# Reading a nanobody interface on a TlpA family protein, edit by edit

The target is a TlpA family protein disulfide reductase from an unclassified Candidatus Eisenbacteria.

Target sequence: MSSGSLPRWIAFTTTALMLGAAVATAEAGDMMAPAFAVKTVDGKTLKLADLRNKPVILDFWATWCGPCRASMPDLNDMQARYGTKGLTVIGMSVDETGPAPVKRFAGQLGVKFTIAMANDEVLDAYGPIRSIPTTFFINRKGEIVRRVIGRIDTETMNAYVQEILE

Starting nanobody, the first template, numbered sequentially along the chain: QVQLVESGGGLVQPGGSLRLSCAASRSLGIGYRSGWYRQAPGKERESVASHRTGQPPEYADSVKGRFTISRDNAKNTVYLQMNSLKPEDTAVYYCTTTRTRSGEESWGQGTQVTVSS

Predicted starting complex, target first:
């Protein structure tokens, strides 16, 4: 009943499983948020570098996106509650209509956080953005802690904000 | 620059179907328009179908109701389903992508579709 009765090809199977587990150790929280420079709907230049040491919520959205619009009240609330702790919420619009219609639409929704217009560079750097909303939670070190595809419920939004406030 | 490789062309009888595939060298998302063009012998290249996220697909009048453009994001592949094929559909079919903001285009090498008895 010695261990020498085991077939040698069983050992190859065990080794393959260990290698597979090692490949799975990479996590999104180890990634630095890519730099960007975009224009706000008011024409100001917004650079990620200007938000150094601040927690950031970066939300990719469009005026034609119903679920994106449904998320706006929670994003307003996060900006209001945590702005004094340095939180900056950015609505990165993927609309191609130019800034003026986007600004009017955001105003009609009562948006209180920064709205900026995406360019090809930010879409490539954070991409591919295959659907919206897509939301990045960026800590004070500039690391992406969370990337969420689709609408985020209020409880999850609060939890993820807490992770980047530290 | 996105590289595109078409496949699925061939010889088919009138009334038949083919599905063209276009494998892209990178993932495509918001900011890209994908499309199909065709060129018959002695004719100018013409748009057949195009699509981008958030907009309905667009089709040439000659193919509406018979052709369908679609995408499989997991495979980075754009498809053209061609039904009820006619001899007039005989052409080289090209896959294209365009960056919607910059206008940068990428084209495949083309795949031959022949509709004949």

Every structure and every verdict on binding below is computed; nothing here has been measured at the bench.

## The far end of CDR2 and the acidic helix

Is E58T something I'd regret ordering, binding-wise? Glu58 sits late in the binder's CDR2 and makes no steady contact with the target.

Not really; predicted binding is about unchanged, and the template stays as it was. Thr58 makes no steady contact either. The edit trades a charged side chain for a small polar one where the target is out of reach, which probably explains why so little happens.

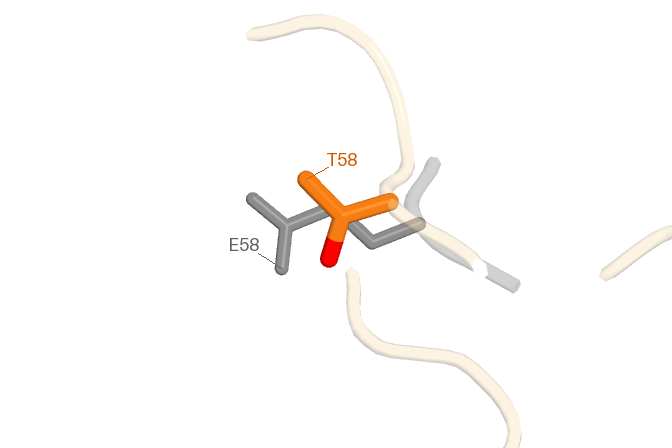
Close-up of E58T, with the old side chain in gray and the new one in orange; target residues would be blue, but none is close enough to be drawn. Dashes in these pictures mark polar contacts in a single prediction; some don't hold up in repeat predictions, and the text doesn't count them.

In which direction does R99Y push binding? Arg99, in the binder's CDR3, packs on the target's Asp120 and forms salt bridges with Asp120 and Asp124, two acidic residues on a target helix.

Sharply downward, according to the prediction, so the template keeps Arg99. The modelling finds no convincing placement for the edited binder, which leaves no new contacts to read. A likely reason is charge: tyrosine is aromatic and can hydrogen-bond, but it cannot form a salt bridge with an aspartate.

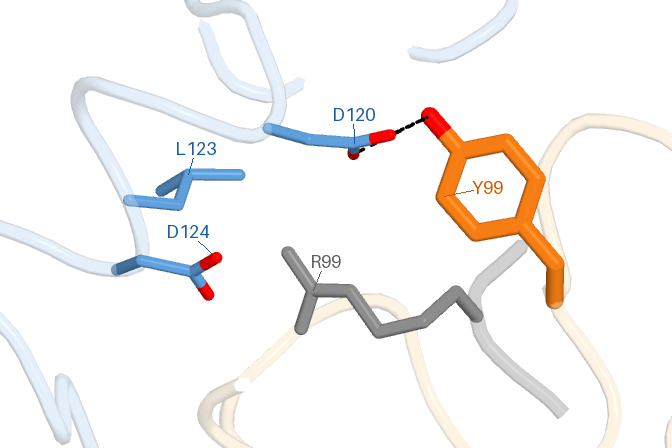
Close-up of R99Y, with the target's Asp120, Leu123 and Asp124.

## The hydrophobic patch under CDR1

Would ordering I30A give me a better binder than I have now? Ile30, in CDR1, packs on the target's Val94, Leu123 and Ile132. Its backbone also hydrogen-bonds with the backbone of the target's Ile129.

No, a much worse binder is predicted, and the template is unchanged. The model no longer holds the complex together in a way that can be trusted. Alanine is hydrophobic too, but much smaller, so it probably leaves this greasy patch poorly filled.

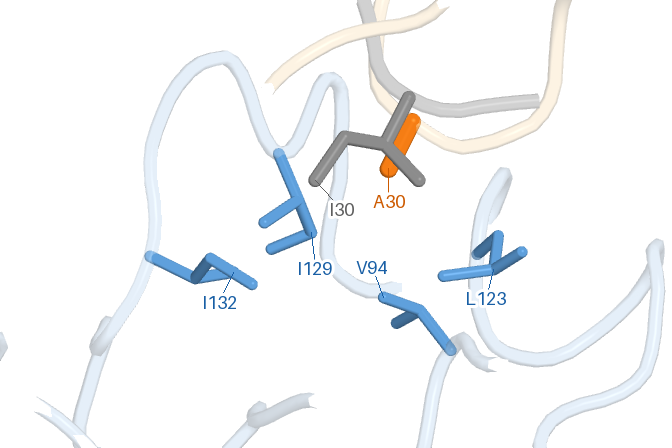
Close-up of I30A, with the target's Val94, Leu123, Ile129 and Ile132.

## Around Glu96

If R52A/R101H went into the binder, would the complex with the target be more or less stable? Arg52, in CDR2, forms a salt bridge with the target's Glu96. Arg101, in CDR3, forms another, hydrogen-bonds to the backbone of Val94, and packs on Asn119 and Asp120.

About equally stable, by prediction, and the template carries on without either edit. Ala52 hardly reaches Glu96. His101 still packs on Asn119 and Asp120, but the salt bridge and the bond to Val94 are gone. Elsewhere, Thr100 loses its hydrogen bond to Glu96 and Asn73 its packing on Arg130. Ile30 now packs on Ile129 instead of Ile132, and Ser102 gains a hydrogen bond to Asp120. The gains may offset the losses, which would suggest that the charge pairs with Glu96 are not essential.

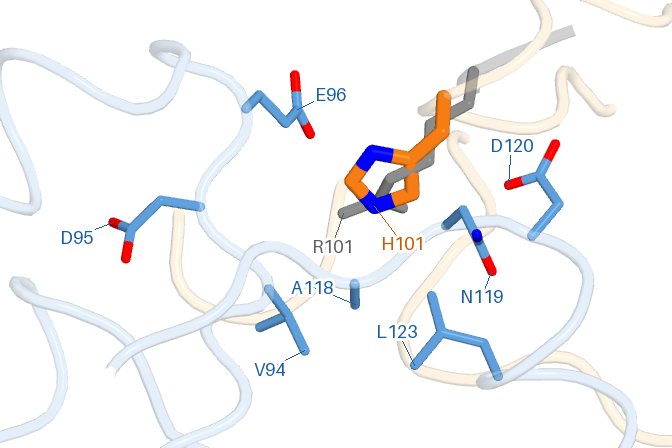
Close-up of R101H, with the target's Val94, Asp95, Glu96, Ala118, Asn119, Asp120 and Leu123.

Is R101K/S102G something I'd regret ordering, binding-wise? The template still has Arg101, with its contacts to Val94, Glu96, Asn119 and Asp120. Next to it in CDR3, Ser102 only just comes near Asp120.

Probably; binding is predicted to get far worse, and the template stays put. No dependable arrangement emerges for the pair. Lysine keeps the positive charge, so losing charge cannot be the explanation. Glycine removes the serine side chain and adds flexibility, which may hurt, but with both edits made together neither can be blamed alone.

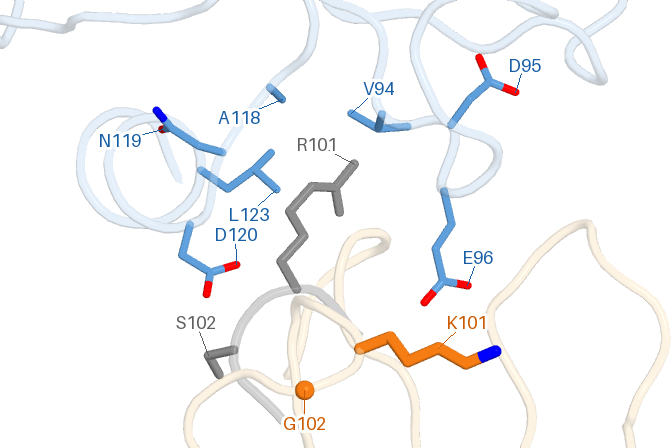
Close-up of R101K/S102G, with the target's Val94, Asp95, Glu96, Ala118, Asn119, Asp120 and Leu123.

## The tip of CDR1 and its CDR3 neighbor

In which direction does G31N/R101F push binding? Gly31, in CDR1, has no side chain and makes no steady contact. Arg101 has the contacts already described.

Upward, the prediction says, and both edits enter the template. Asn31 packs on the target's Leu123 and hydrogen-bonds to Asp124. Phe101 packs on Val94, Asn119, Asp120 and Leu123, while its backbone hydrogen-bonds to Asp120. Arg33 gains a salt bridge with Glu96, Arg52 a hydrogen bond to the backbone of Val94, and Ile30 packing on Ile129; Thr100 loses its bond to Glu96. A plausible reading is that an aromatic ring suits the hydrophobic part of this surface and a small polar side chain suits the aspartate. The two effects are not separated.

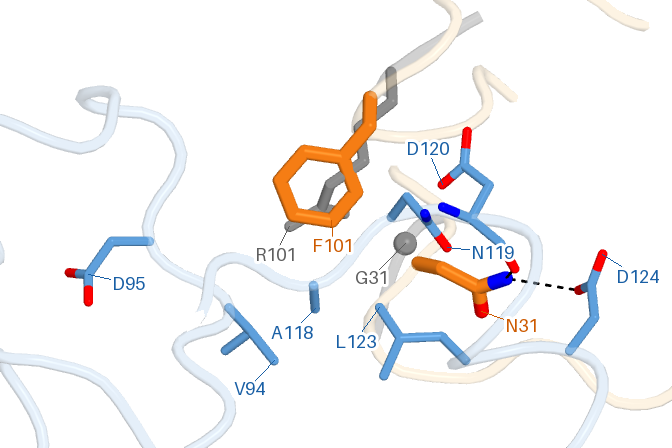
Close-up of G31N/R101F, with the target's Val94, Asp95, Ala118, Asn119, Asp120, Leu123 and Asp124.

Would ordering G29P/F101R give me a better binder than I have now? Gly29, in CDR1, lies at the margin of Pro128 and Ile129. Phe101 has the packing and backbone bond it has just gained.

No, a far worse binder is expected, and the template keeps Gly29 and Phe101. The computed complex falls apart into uncertainty. Arginine at 101 served the starting design, so it is not ruled out in itself. Proline is rigid and may disturb the CDR1 loop, but this pair cannot show which edit does the damage.

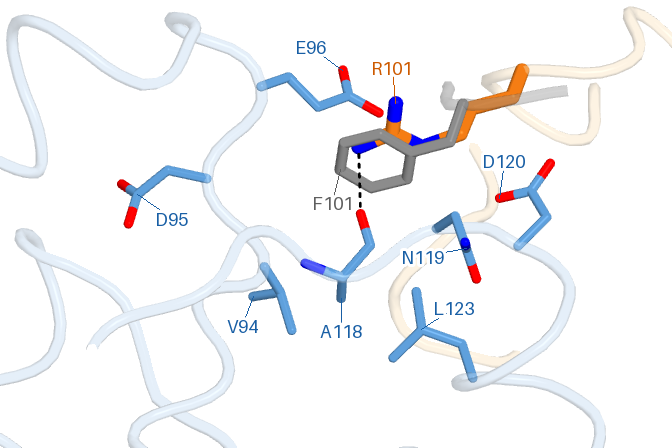
Close-up of F101R, with the target's Val94, Asp95, Glu96, Ala118, Asn119, Asp120 and Leu123.

If N31K/Y32K went into the binder, would the complex with the target be more or less stable? Asn31 packs on Leu123 and hydrogen-bonds to Asp124. Its CDR1 neighbor Tyr32 sits only at the fringe of Asp124.

Much less stable, in the model's estimate, so neither lysine is carried forward. No trustworthy interface is left to inspect. The result is instructive because two positive charges near aspartates sound attractive on paper. The contacts do not explain the failure, and the two edits cannot be told apart.

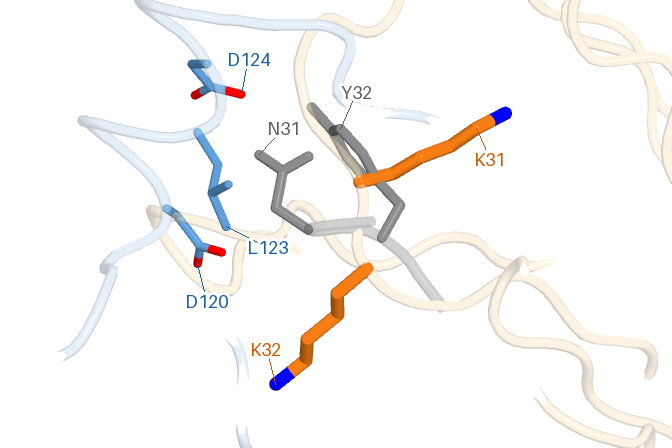
Close-up of N31K/Y32K, the variant laid onto the earlier design's pose, with the target's Asp120, Leu123 and Asp124.

Is N31R/G54A something I'd regret ordering, binding-wise? Asn31 is the same residue as before, touching Leu123 and Asp124. Gly54, in CDR2, just grazes the target's Trp64.

Probably; predicted binding is far worse, and the template does not change. Yet Arg31 looks busy. It hydrogen-bonds to the backbone of Val94, Asp95 and Ala118, packs on Glu96 and Leu123, and forms salt bridges with Glu96 and Asp120. Ala54 only brushes Arg130. The whole binder shifts, however, and Ile30 loses its packing on Leu123 and Ile129, while Ser27 loses a hydrogen bond to Arg130. The new polar contacts perhaps fail to repay that lost hydrophobic packing.

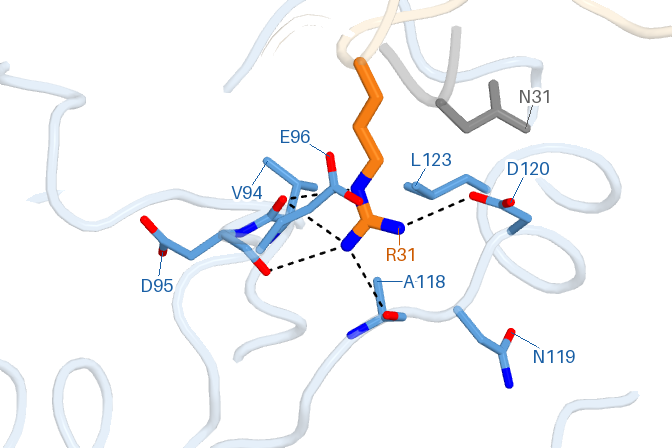
Close-up of N31R, with the target's Val94, Asp95, Glu96, Ala118, Asn119, Asp120 and Leu123.

In which direction does N31Y push binding? This round tests position 31 alone, replacing the asparagine that meets Leu123 and Asp124.

Steeply downward, as predicted, and Asn31 remains in the template. The modelled binder finds no settled position on the target. Tyrosine can also hydrogen-bond, so its much greater size is the likelier problem.

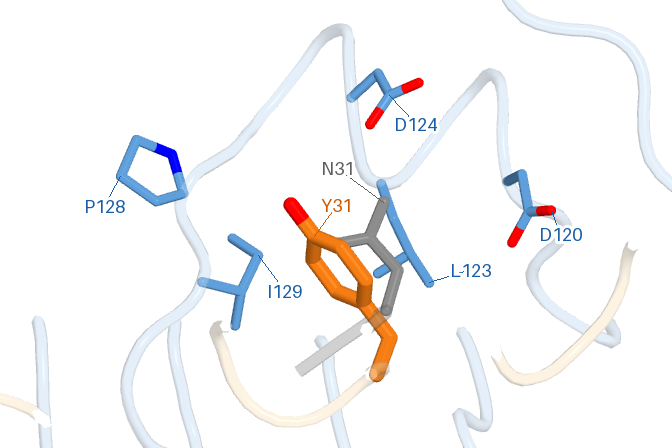
Close-up of N31Y, with the target's Asp120, Leu123, Asp124, Pro128 and Ile129.

## From Trp64 across to the helix

Would ordering I30L/G54F give me a better binder than I have now? In the current template, Ile30 packs on Trp64, Val94, Leu123, Ile129 and Ile132, and keeps its backbone pairing with Ile129. Gly54 still has little more than a glancing approach to Trp64.

Yes, a better binder is predicted, and the template takes both edits. Leu30 packs on Val94, Leu123 and Ile129 and keeps the backbone pairing. Phe54 packs on Trp64. The backbone of Leu28 gains a hydrogen bond to Arg130, Asn31 gains one to Asp120, and Tyr32 one to Asp124. In exchange, Arg52 loses its contacts with Val94 and Glu96 apart from the salt bridge, and Thr53 its packing on Arg130. Aromatic against aromatic is a natural match at Trp64, though this round alone cannot credit Phe54 over Leu30.

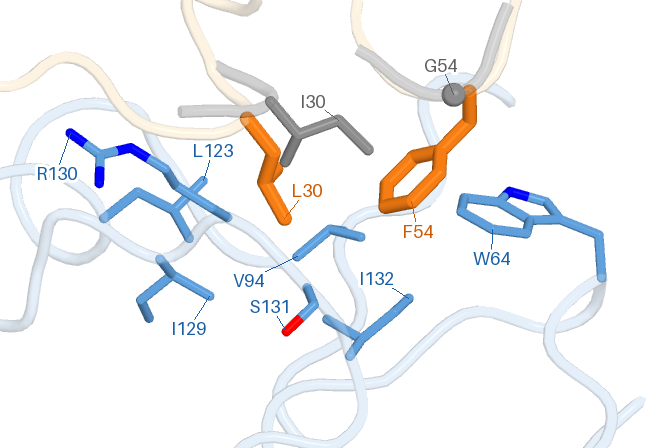
Close-up of I30L/G54F, the old binder laid onto the new pose, with the target's Trp64, Val94, Leu123, Ile129, Arg130, Ser131 and Ile132.

If L30I/F101V went into the binder, would the complex with the target be more or less stable? Leu30 has the contacts just listed. Phe101 packs on Val94, Glu96, Asn119, Asp120 and Leu123, with its backbone bonded to Asp120.

Far less stable, the prediction suggests, and the template keeps Leu30 and Phe101. The model offers no reliable picture of the edited interface. Isoleucine at 30 worked in earlier templates, so the loss of the large ring at 101 is a reasonable suspect, but the pair does not prove it.

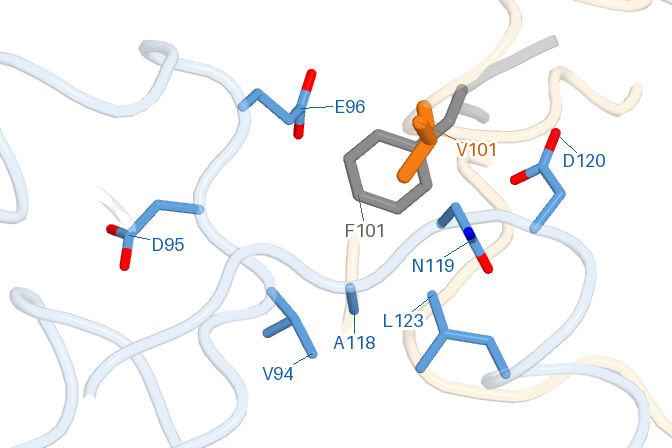
Close-up of F101V, with the target's Val94, Asp95, Glu96, Ala118, Asn119, Asp120 and Leu123.

Is R99K something I'd regret ordering, binding-wise? Arg99 now packs on Asp120 and forms salt bridges with Glu121 and Asp124.

No, it is predicted to improve binding, and Lys99 joins the template. Lysine still packs on Asp120 and keeps the salt bridge with Asp124, though not the one with Glu121. Meanwhile Arg26, in CDR1, gains packing on Asp124 and a hydrogen bond to its backbone. Keeping the positive charge fits the acidic surroundings; why lysine should outdo arginine is less clear, though the help from Arg26 may contribute.

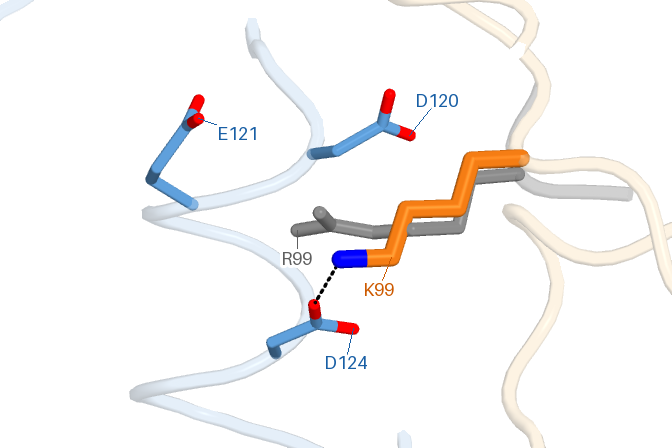
Close-up of R99K, with the target's Asp120, Glu121 and Asp124.

In which direction does F54G push binding? Phe54, in CDR2, packs on Trp64, and here it is edited alone.

Downward, and by a large margin in the prediction, so Phe54 stays in the template. Gly54 scarcely meets Trp64. Arg52 regains its packing on Glu96 and its bond to the backbone of Val94, but Arg26 loses its packing on Asp124 and its bond to that residue's backbone, and Leu28 loses its backbone bond to Arg130. The simplest inference is that glycine, with no side chain, gives up the aromatic packing.

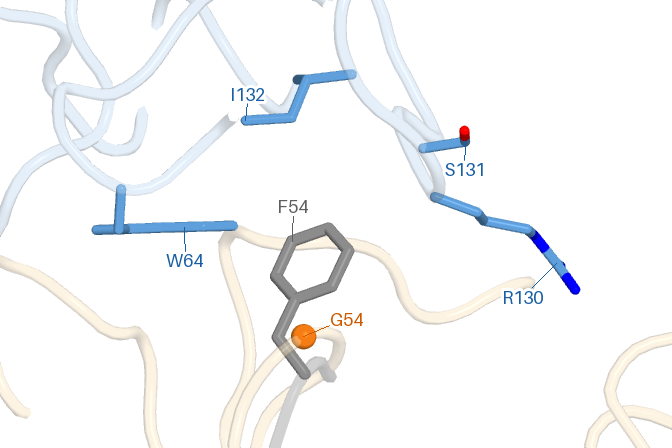
Close-up of F54G, with the target's Trp64, Arg130, Ser131 and Ile132.

Would ordering Y32F give me a better binder than I have now? Tyr32, in CDR1, packs on Asp124 and hydrogen-bonds to it.

No, a worse binder is predicted, and the template keeps the tyrosine. Phe32 stays aromatic but comes only marginally close to Asp124, and Arg26 loses its hydrogen bond to that residue's backbone. The two side chains differ only by a hydroxyl group, so the lost polar contact is the probable cause.

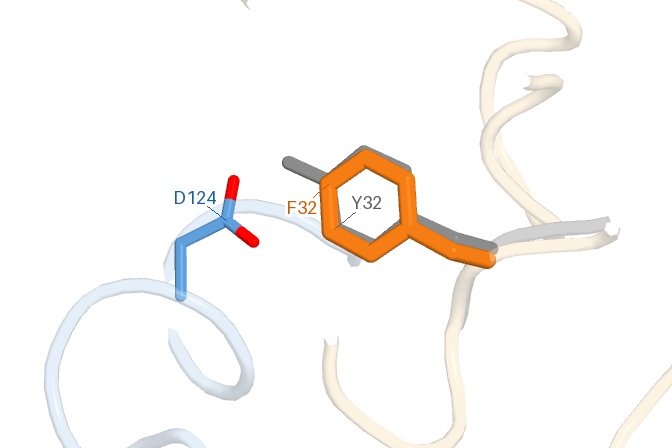
Close-up of Y32F, with the target's Asp124.

If S27I/F54I went into the binder, would the complex with the target be more or less stable? Ser27, in CDR1, packs on Pro128, and Phe54 packs on Trp64.

Less stable, on the computed evidence, and the template is left alone. Ile27 packs on Pro128 and also on Arg130, and Ile54 still packs on Trp64, so the edited positions look well occupied. What disappears is every contact Arg26 had with Asp124, including its salt bridge. Ile54 is also not aromatic, which may matter beside a tryptophan, but the two edits are not separated.

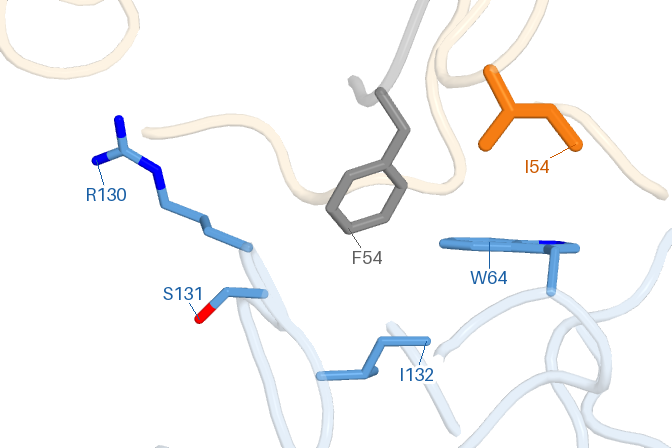
Close-up of F54I, with the target's Trp64, Arg130, Ser131 and Ile132.

## The finished complex

The best design overall is the template that took in R99K. It differs from the starting nanobody by I30L, G31N, G54F, R99K and R101F, and is predicted to bind far better.

Final sequence: QVQLVESGGGLVQPGGSLRLSCAASRSLGLNYRSGWYRQAPGKERESVASHRTFQPPEYADSVKGRFTISRDNAKNTVYLQMNSLKPEDTAVYYCTTTKTFSGEESWGQGTQVTVSS

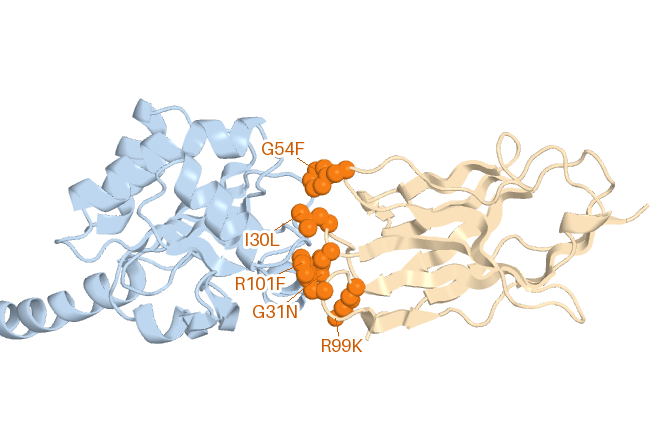
The whole final complex, with the target in pale blue, the binder in pale orange, and the side chains that differ from the start shown as orange spheres.

## What this target wants from a binder

The predictions favor a binder that joins a hydrophobic center to a well-placed set of polar and charged contacts.

Position 30 needs a branched hydrophobic side chain against Val94, Leu123 and Ile129. Leucine and isoleucine both serve, while alanine is too small. Position 54 favors phenylalanine against Trp64: glycine alone costs a great deal, and isoleucine falls short in a paired edit. Position 101 appears to favor phenylalanine too. Arginine and histidine are workable in the starting context, but every round at this position came with a second edit, so the preference is less certain.

Facing the aspartates, position 99 needs a positive charge, with lysine favored over arginine and tyrosine strongly disfavored. Position 32 wants tyrosine, hydroxyl included. Position 31 suits asparagine, though it arrived alongside Phe101. Tyrosine there fails by itself, and lysine and arginine fail in pairs. Arg26 was never edited, but its contacts with Asp124 weaken or vanish in several poorer variants, so it seems worth protecting.

Position 58 looks free to vary, and the salt bridge from Arg52 to Glu96 seems dispensable, at least in the starting context.

The things to avoid are shrinking the hydrophobic contacts, removing the charge at 99, and putting bulk at 31. It is also unwise to assume that more positive charge, or a longer list of contacts, means better binding: Arg31 made many new contacts in a pose still predicted to be far worse.